Researcher: The target is the universal stress protein UspA from Pseudomonadota: MYRHILIATDGSERASKGVQHGLALAGSLQARATVLTVSEPISTGFDDALGWSAVATSLPDFQKAREDAARKVLDAVTVQAQQAGVTPQLLHVADRYAAEAIVDTAEREGCDLIVMASHGRRALGRLLLGSQTSEVLARCGVPVLVIR

The starting design is this minibinder: SDDDDAASDENAVYLSFRTAQQFREGLAVLRAMLDILQVKKSRAEVEESLEELLEQIEEADRRGELEGETPLVRIRKKGDGWVAELKDAIPRKQ

Computed backbone of the complex, before any changes:
Amino acid sequence: MYRHILIATDGSERASKGVQHGLALAGSLQARATVLTVSEPISTGFDDALGWSAVATSLPDFQKAREDAARKVLDAVTVQAQQAGVTPQLLHVADRYAAEAIVDTAEREGCDLIVMASHGRRALGRLLLGSQTSEVLARCGVPVLVIR
Amino acid sequence: SDDDDAASDENAVYLSFRTAQQFREGLAVLRAMLDILQVKKSRAEVEESLEELLEQIEEADRRGELEGETPLVRIRKKGDGWVAELKDAIPRKQ
Repeated sequence: MYRHILIATDGSERASKGVQHGLALAGSLQARATVLTVSEPISTGFDDALGWSAVATSLPDFQKAREDAARKVLDAVTVQAQQAGVTPQLLHVADRYAAEAIVDTAEREGCDLIVMASHGRRALGRLLLGSQTSEVLARCGVPVLVIR
Repeated sequence: SDDDDAASDENAVYLSFRTAQQFREGLAVLRAMLDILQVKKSRAEVEESLEELLEQIEEADRRGELEGETPLVRIRKKGDGWVAELKDAIPRKQ
């Protein structure tokens, strides 16, 4: 029935539980799995009184550090996937708000179920799990499984 | 604001859906999740609960009203759709 599951993660321990269960679910349903991590835009507006954050975020070393962090998240997923006996596609989307990226990726990849954790890291996951989860539920045309 | 977040629900796994057909297809997801979470109910109890809920939802879908509850699953309205919530693993007496 379900053929392609999108699993969203921010790399937090709560999201790791969602990944574990989402991969086990994909194995149980014999569905393809795609694991997505999203790096949200860094605020360059009113939160940065001195403008240093905007300068730092434009530097090549900053962008590489963000990419390396996302890679570490997805490397940990590979370990979980091996334990579940599933080989997921691994995707990183940068500079997008999580809800938009999740919905757009589900459409682009033809996913028919989305799996998310209800809580994540404060810097990334608070918007993802709180308002971002609600936004995904409101915008997405496929079922969303939320794991807490 | 009206916040239905997990702060009030210690052990919540839930599945959103917008149509009775999505729920019908989602029964496989709910069944698999009950196994994965090691819910302490027999397979027969799980299957009976999900089948009963499906019957309730298919009847309610004819009226455009998706509501239902069994010992294992509760349906709640959420925005423009519904949410099937897996209940606490605490056993319910029958």

How does it sit?

Modeller: The binder's first strand pairs with the target's strand at Val144 to Val146. Its first helix lays Val29, Met33 and Ile36 across a patch formed by the target's Tyr2, His21, Ala24, Leu25, Leu113 and Leu145. Binder Arg18 and Gln22 hydrogen-bond to target backbone, and binder Asp9 forms a salt bridge with target Arg148. The structures and the effects on binding all come from a computer model's assessment of the interface, not from measurement.

Researcher: What does p.Leu15Gly do to the binder?

Modeller: It scores far below the starting design, which remains the running best. Leu15, in the pairing strand, packs against target Leu145, and with glycine the model finds no reliable placement for the binder. Losing the side chain probably both opens a hydrophobic gap and loosens the strand.

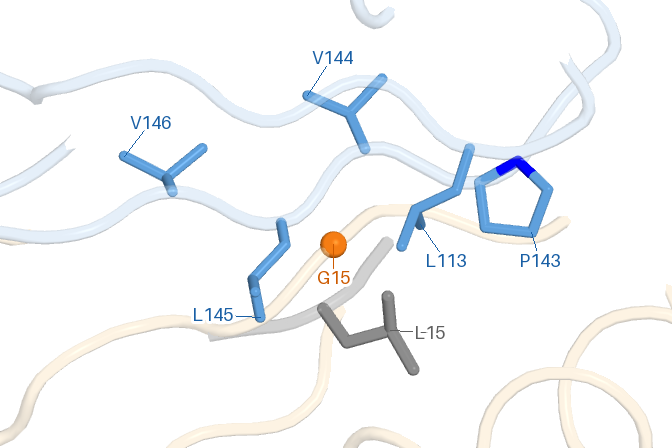
p.Leu15Gly overlaid on the earlier pose near target Leu113 and Leu145, with the old side chain gray, the new one orange and target residues blue. The close-ups each come from a single predicted structure, whose polar contacts are dashed; the text goes by what most predictions agree on, which may be fewer bonds.

Researcher: And p.Tyr14Glu together with p.Ala28Glu?

Modeller: This mutant scores level with the running best and is not kept. Glu14 preserves the strand's backbone hydrogen bond to target Val146 but loses tyrosine's packing on Val146 and Arg148. In the helix, Glu28 rests on target Leu29, which alanine only grazes. A gain might offset a loss, or both might matter little.

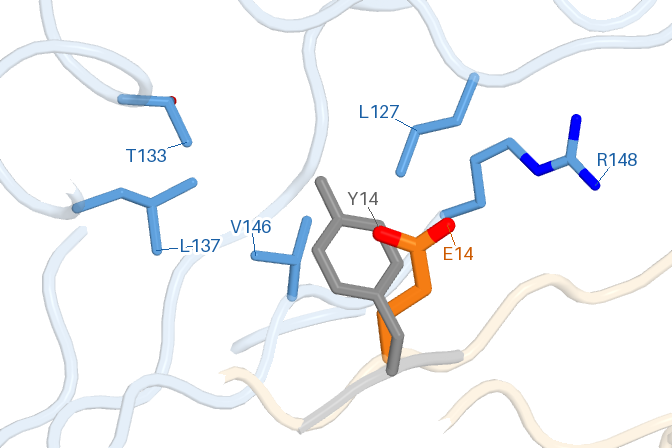
p.Tyr14Glu beside target Leu127, Val146 and Arg148.

Researcher: What about p.Ala6Asp?

Modeller: There is no real change in score, so Ala6 stays. This loop alanine has no stable target contact, while aspartate lies against target Arg122 and hydrogen-bonds to its backbone. A contact from a presumably mobile tail may be worth little.

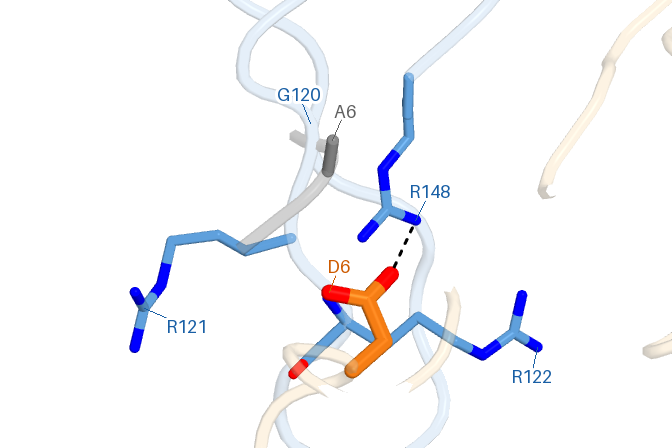
p.Ala6Asp near target Arg121 and Arg122, with the old binder laid onto the new pose.

Researcher: How does p.Gly26Val fare?

Modeller: Far below the running best. Gly26, in the first helix, just brushes target Tyr2, and the valine mutant cannot be docked with confidence. The likely reading is that the helix lies too close here to admit a branched side chain.

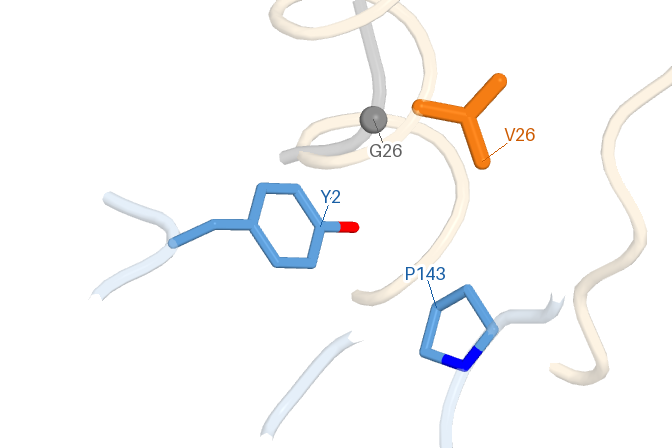
p.Gly26Val overlaid on the earlier pose beside target Tyr2 and Pro143.

Researcher: Further along that helix, what happens with p.Ile36Val?

Modeller: It scores below the running best. Isoleucine covers target His21, Ala24 and Leu25, whereas valine, one carbon smaller, holds only Ala24. Binder Ala32 picks up target Leu29, but that apparently does not make up for the lost coverage.

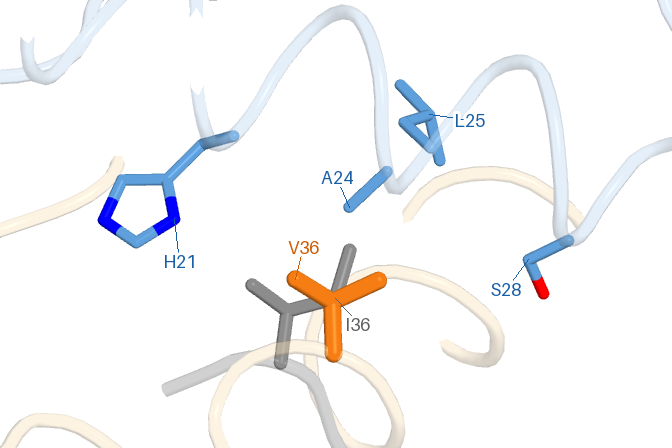
p.Ile36Val against target His21, Ala24 and Leu25.

Researcher: Suppose p.Tyr14Arg is combined with p.Met33Glu.

Modeller: The score falls far below the running best, and no dependable pose emerges. Tyr14 ordinarily packs on target Val146 and Arg148, and Met33 on target His21, Leu25 and Leu145. Both edits put charge where largely nonpolar side chains pack, so either could be responsible.

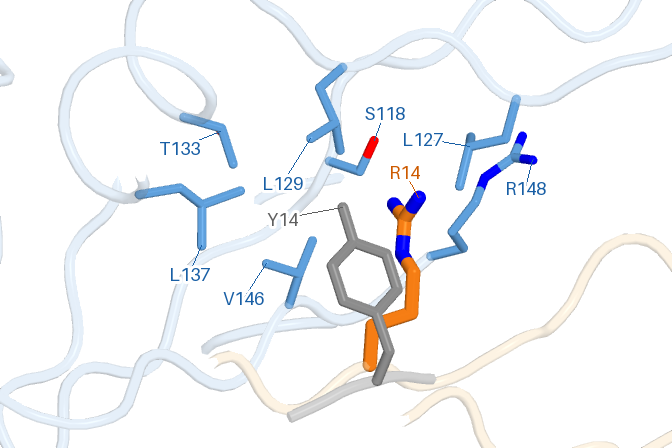
p.Tyr14Arg among target Leu127, Leu129, Val146 and Arg148.

Researcher: What comes of p.Ala28Glu with p.Gln38Glu?

Modeller: That pair scores above the starting design and becomes the running best. Glu28 again turns a glancing touch on target Leu29 into packing, probably through the carbon stem of its side chain. Binder loop position 38 makes no lasting target contact with either residue. Since the edits arrive together, neither can take the credit.

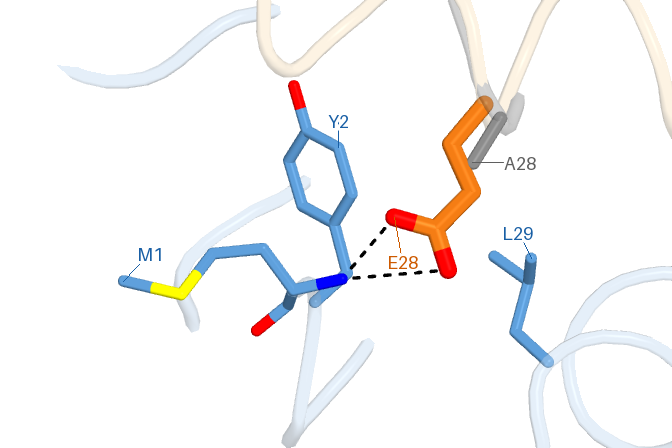
p.Ala28Glu near target Met1, Tyr2 and Leu29.

Researcher: On that background, what does p.Ile75Val give?

Modeller: A score above the running best, so Val75 is carried forward. Neither residue at this site in the binder's second strand keeps contact with the target. Elsewhere, binder Asp9 loses its salt bridge and Ala12 its backbone hydrogen bond, both with target Arg148. The contacts do not explain the gain.

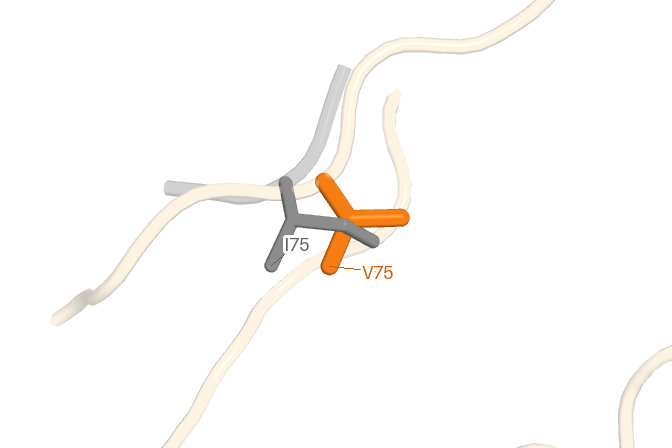
p.Ile75Val, with no target residue close enough to draw.

Researcher: Does p.Gln21Glu change anything?

Modeller: The mutant ties with the running best and is set aside. Position 21 of the binder's helix stays clear of the target either way. A salt bridge appears between binder Glu28 and target Arg3, without evident benefit.

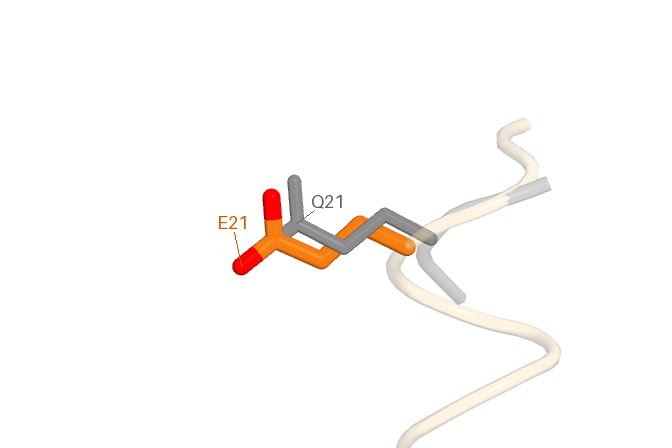
p.Gln21Glu, with no target residue near enough to show.

Researcher: And p.Thr70Asn?

Modeller: It scores about the same, and Thr70 stays. One small polar residue replaces another in a binder loop, and neither holds on to the target.

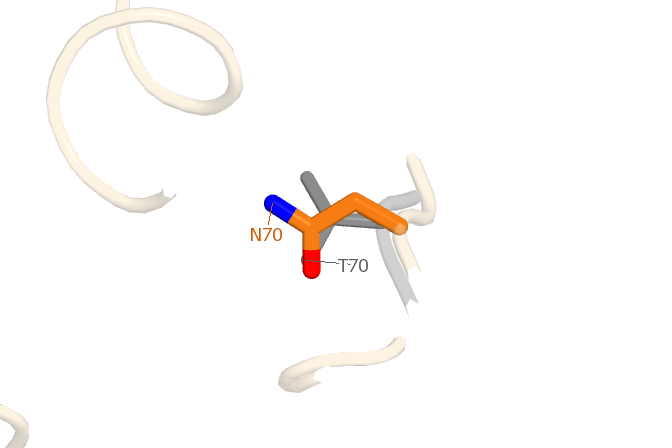
p.Thr70Asn, with no target residue within drawing range.

Researcher: What about p.Lys87Pro?

Modeller: This one scores above the running best and takes its place. Lysine in this loop has no settled target contact, while proline packs against target Leu127 and its backbone hydrogen-bonds to target Arg122. The bonds from binder Asp9 and Ala12 to target Arg148 return, and binder Asn11 gains a hydrogen bond to target Lys17. Proline may stiffen the loop in a useful shape, and it also removes a positive charge near an arginine.

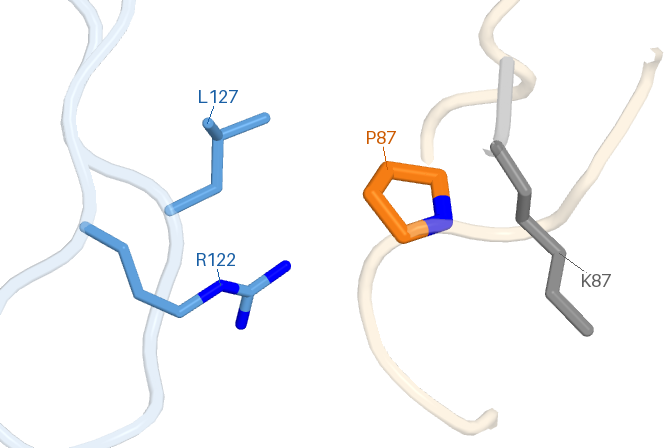
p.Lys87Pro by target Arg122 and Leu127, with the old binder laid onto the new pose.

Researcher: How do p.Glu10Asp and p.Glu28Lys do together?

Modeller: They score on a par with the running best and are not adopted. Binder position 10 trades a backbone hydrogen bond to target Lys17 for a faint touch on Arg148, and Lys28 only skims target Met1 and Leu29. Binder Tyr14 gains a hydrogen bond to target Arg148, while Pro87 and Asp88 lose theirs to target Arg122 and Leu127. A negative charge at 28 seems dispensable.

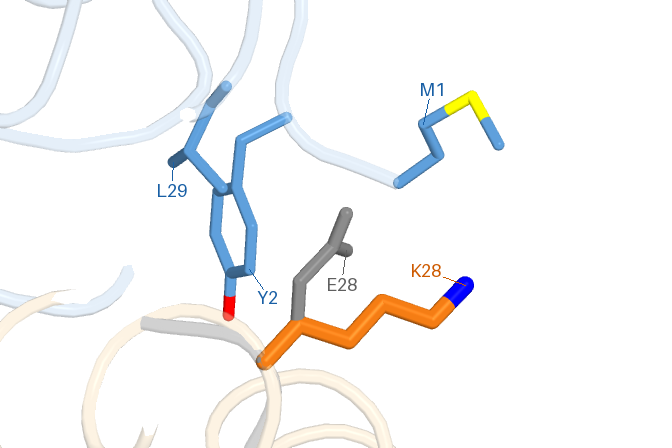
p.Glu28Lys near target Met1, Tyr2 and Leu29.

Researcher: And p.Val13Trp with p.Asp88Val?

Modeller: The score is essentially unchanged, so neither is kept. Trp13 packs on target Ile147 as valine does. Val88 gives up aspartate's salt bridge to target Arg122 and hydrogen bond to Leu127, packing on that leucine instead. Binder Pro87 loses both its contacts and Ile36 leaves target His21, but Thr70 and Ile90 reach target Leu137 and Arg18 packs on target Gly141. These shifts may roughly cancel.

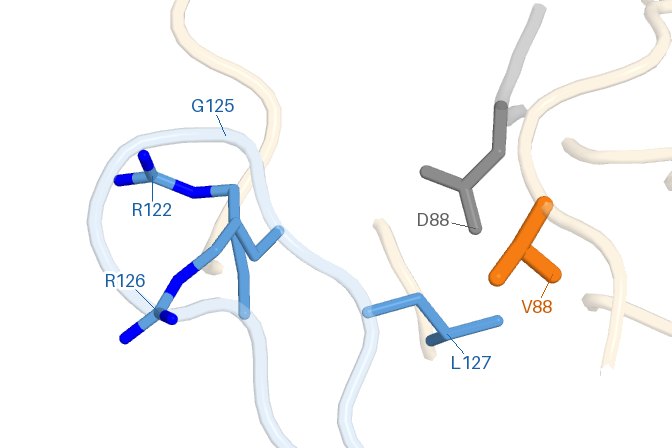
p.Asp88Val beside target Arg122, Arg126 and Leu127.

Researcher: What does p.Tyr14Glu do by itself on the running best?

Modeller: It scores far below it. Here Tyr14 packs on target Leu127, Leu129 and Val146 as well as pairing with the Val146 backbone, and glutamate leaves no convincing pose. The earlier mutant carrying Glu14 holds level, so context matters. The ring now sits among more hydrophobic partners, which may make a charge harder to accept.

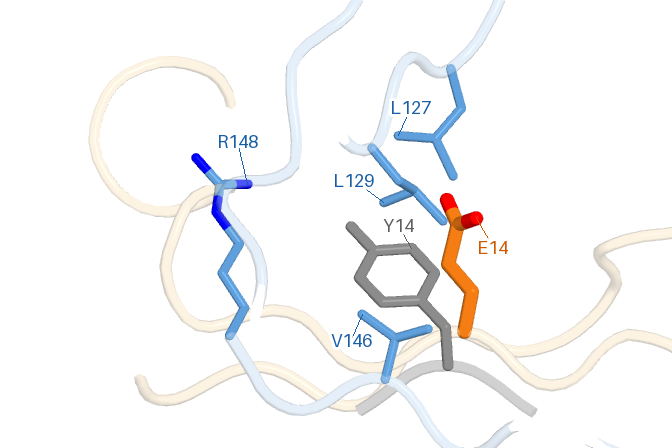
p.Tyr14Glu overlaid on the earlier pose among target Leu127, Leu129 and Val146.

Researcher: What about p.Glu28Gln?

Modeller: It scores neither above nor below the running best to any real degree, and Glu28 stays. Packing on target Leu29 fades to light touches on Met1, Tyr2 and Leu29, and binder Pro87 loses its hydrogen bond to target Arg122. Neither that bond nor the charge looks essential.

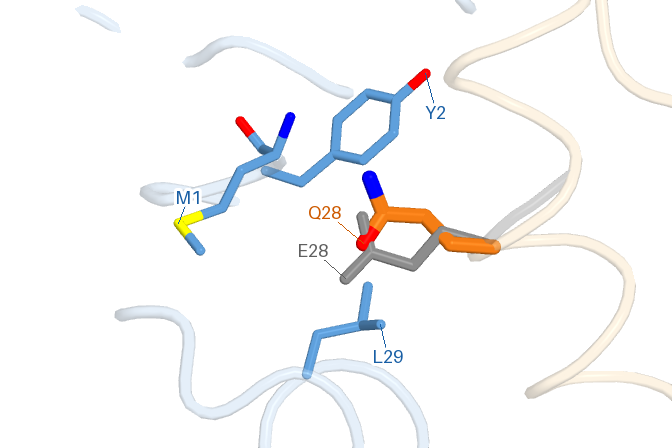
p.Glu28Gln beside target Met1, Tyr2 and Leu29.

Researcher: And p.Glu28Val?

Modeller: Another even score, with the running best unchanged. The shorter valine hardly reaches target Leu29, which suggests that glutamate's packing there contributes little.

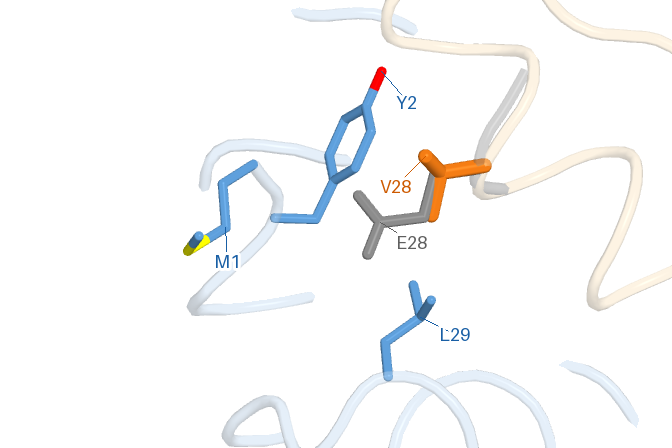
p.Glu28Val near target Met1, Tyr2 and Leu29.

Researcher: How does p.Tyr14Arg fare alone?

Modeller: Far below the running best. The model cannot settle on a pose once the ring's packing on target Leu127, Leu129 and Val146 is removed, so this hydrophobic site seems to suit neither charge. Arg14 might also account for the earlier drop with Glu33, leaving that edit's own effect unknown.

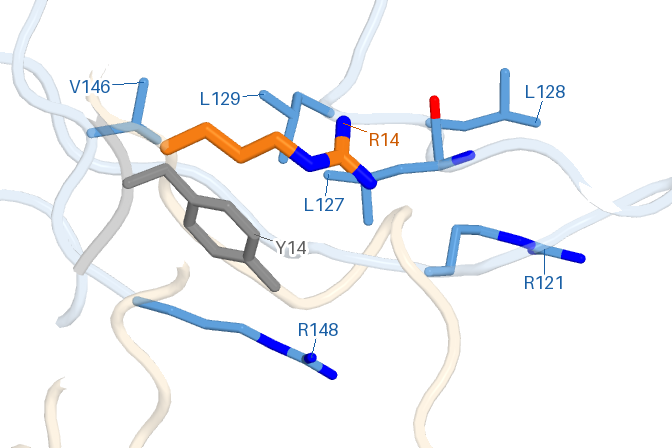
p.Tyr14Arg overlaid on the earlier pose near target Leu127, Leu129, Val146 and Arg148.

Researcher: What of p.Glu28Gln with p.Ala32Val?

Modeller: The pair matches the running best in score and is not taken up. Gln28 maintains packing on target Leu29, and Val32 presses on target Leu25, Ser28 and Leu29, which alanine merely skirts. Binder Asp88 loses its hydrogen bond to target Leu127. The extra bulk fits, but brings no net predicted gain.

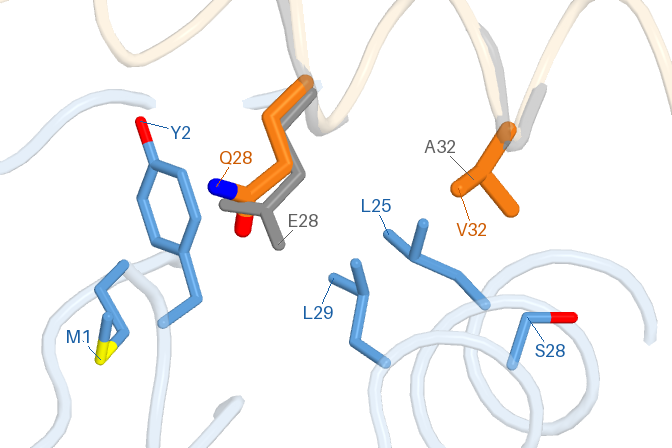
p.Ala32Val and p.Glu28Gln against target Leu25, Ser28 and Leu29.

Researcher: Which design is best overall?

Modeller: The one carrying p.Ala28Glu, p.Gln38Glu, p.Ile75Val and p.Lys87Pro. It scores far above the start, and its interface is predicted with confidence.

Its sequence is: SDDDDAASDENAVYLSFRTAQQFREGLEVLRAMLDILEVKKSRAEVEESLEELLEQIEEADRRGELEGETPLVRVRKKGDGWVAELPDAIPRKQ

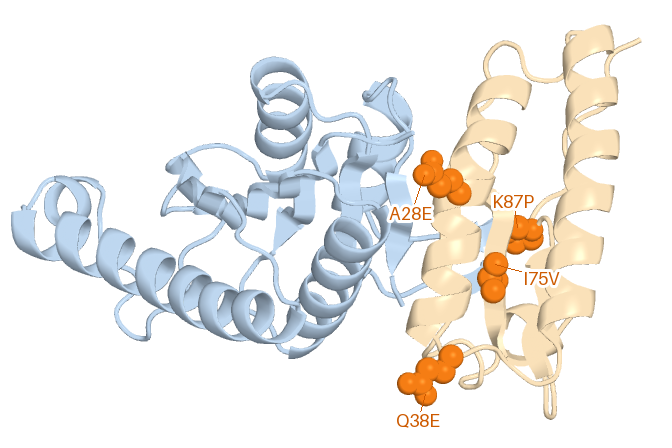
The final complex, with the target pale blue, the binder pale orange and side chains that differ from the start as orange spheres.

Researcher: So what does this target want from a binder?

Modeller: The predictions favor a strand paired with target Val144 to Val146, with an aromatic residue at binder 14 against target Leu127, Leu129 and Val146, and a sizeable hydrophobic one at 15 against target Leu145. They favor a close-lying helix, with glycine at 26 and isoleucine's reach at 36. Binder Val29 and Met33 fill the same patch, and Arg18 and Gln22 bond to target backbone, though none of these four is changed alone.

Around target Arg122 and Leu127, proline is preferred to lysine at binder 87. Binder Asp4, Asp5 and Asp88 pair with that arginine, and Asp9 with target Arg148, but an added salt bridge or hydrogen bond does not reliably raise the score. Binder position 28 accepts varied chemistry, and Val75 is favored for reasons the contacts do not reveal. The predictions argue against charge at binder 14, stripping the side chain from 15, adding bulk at 26 and shortening 36.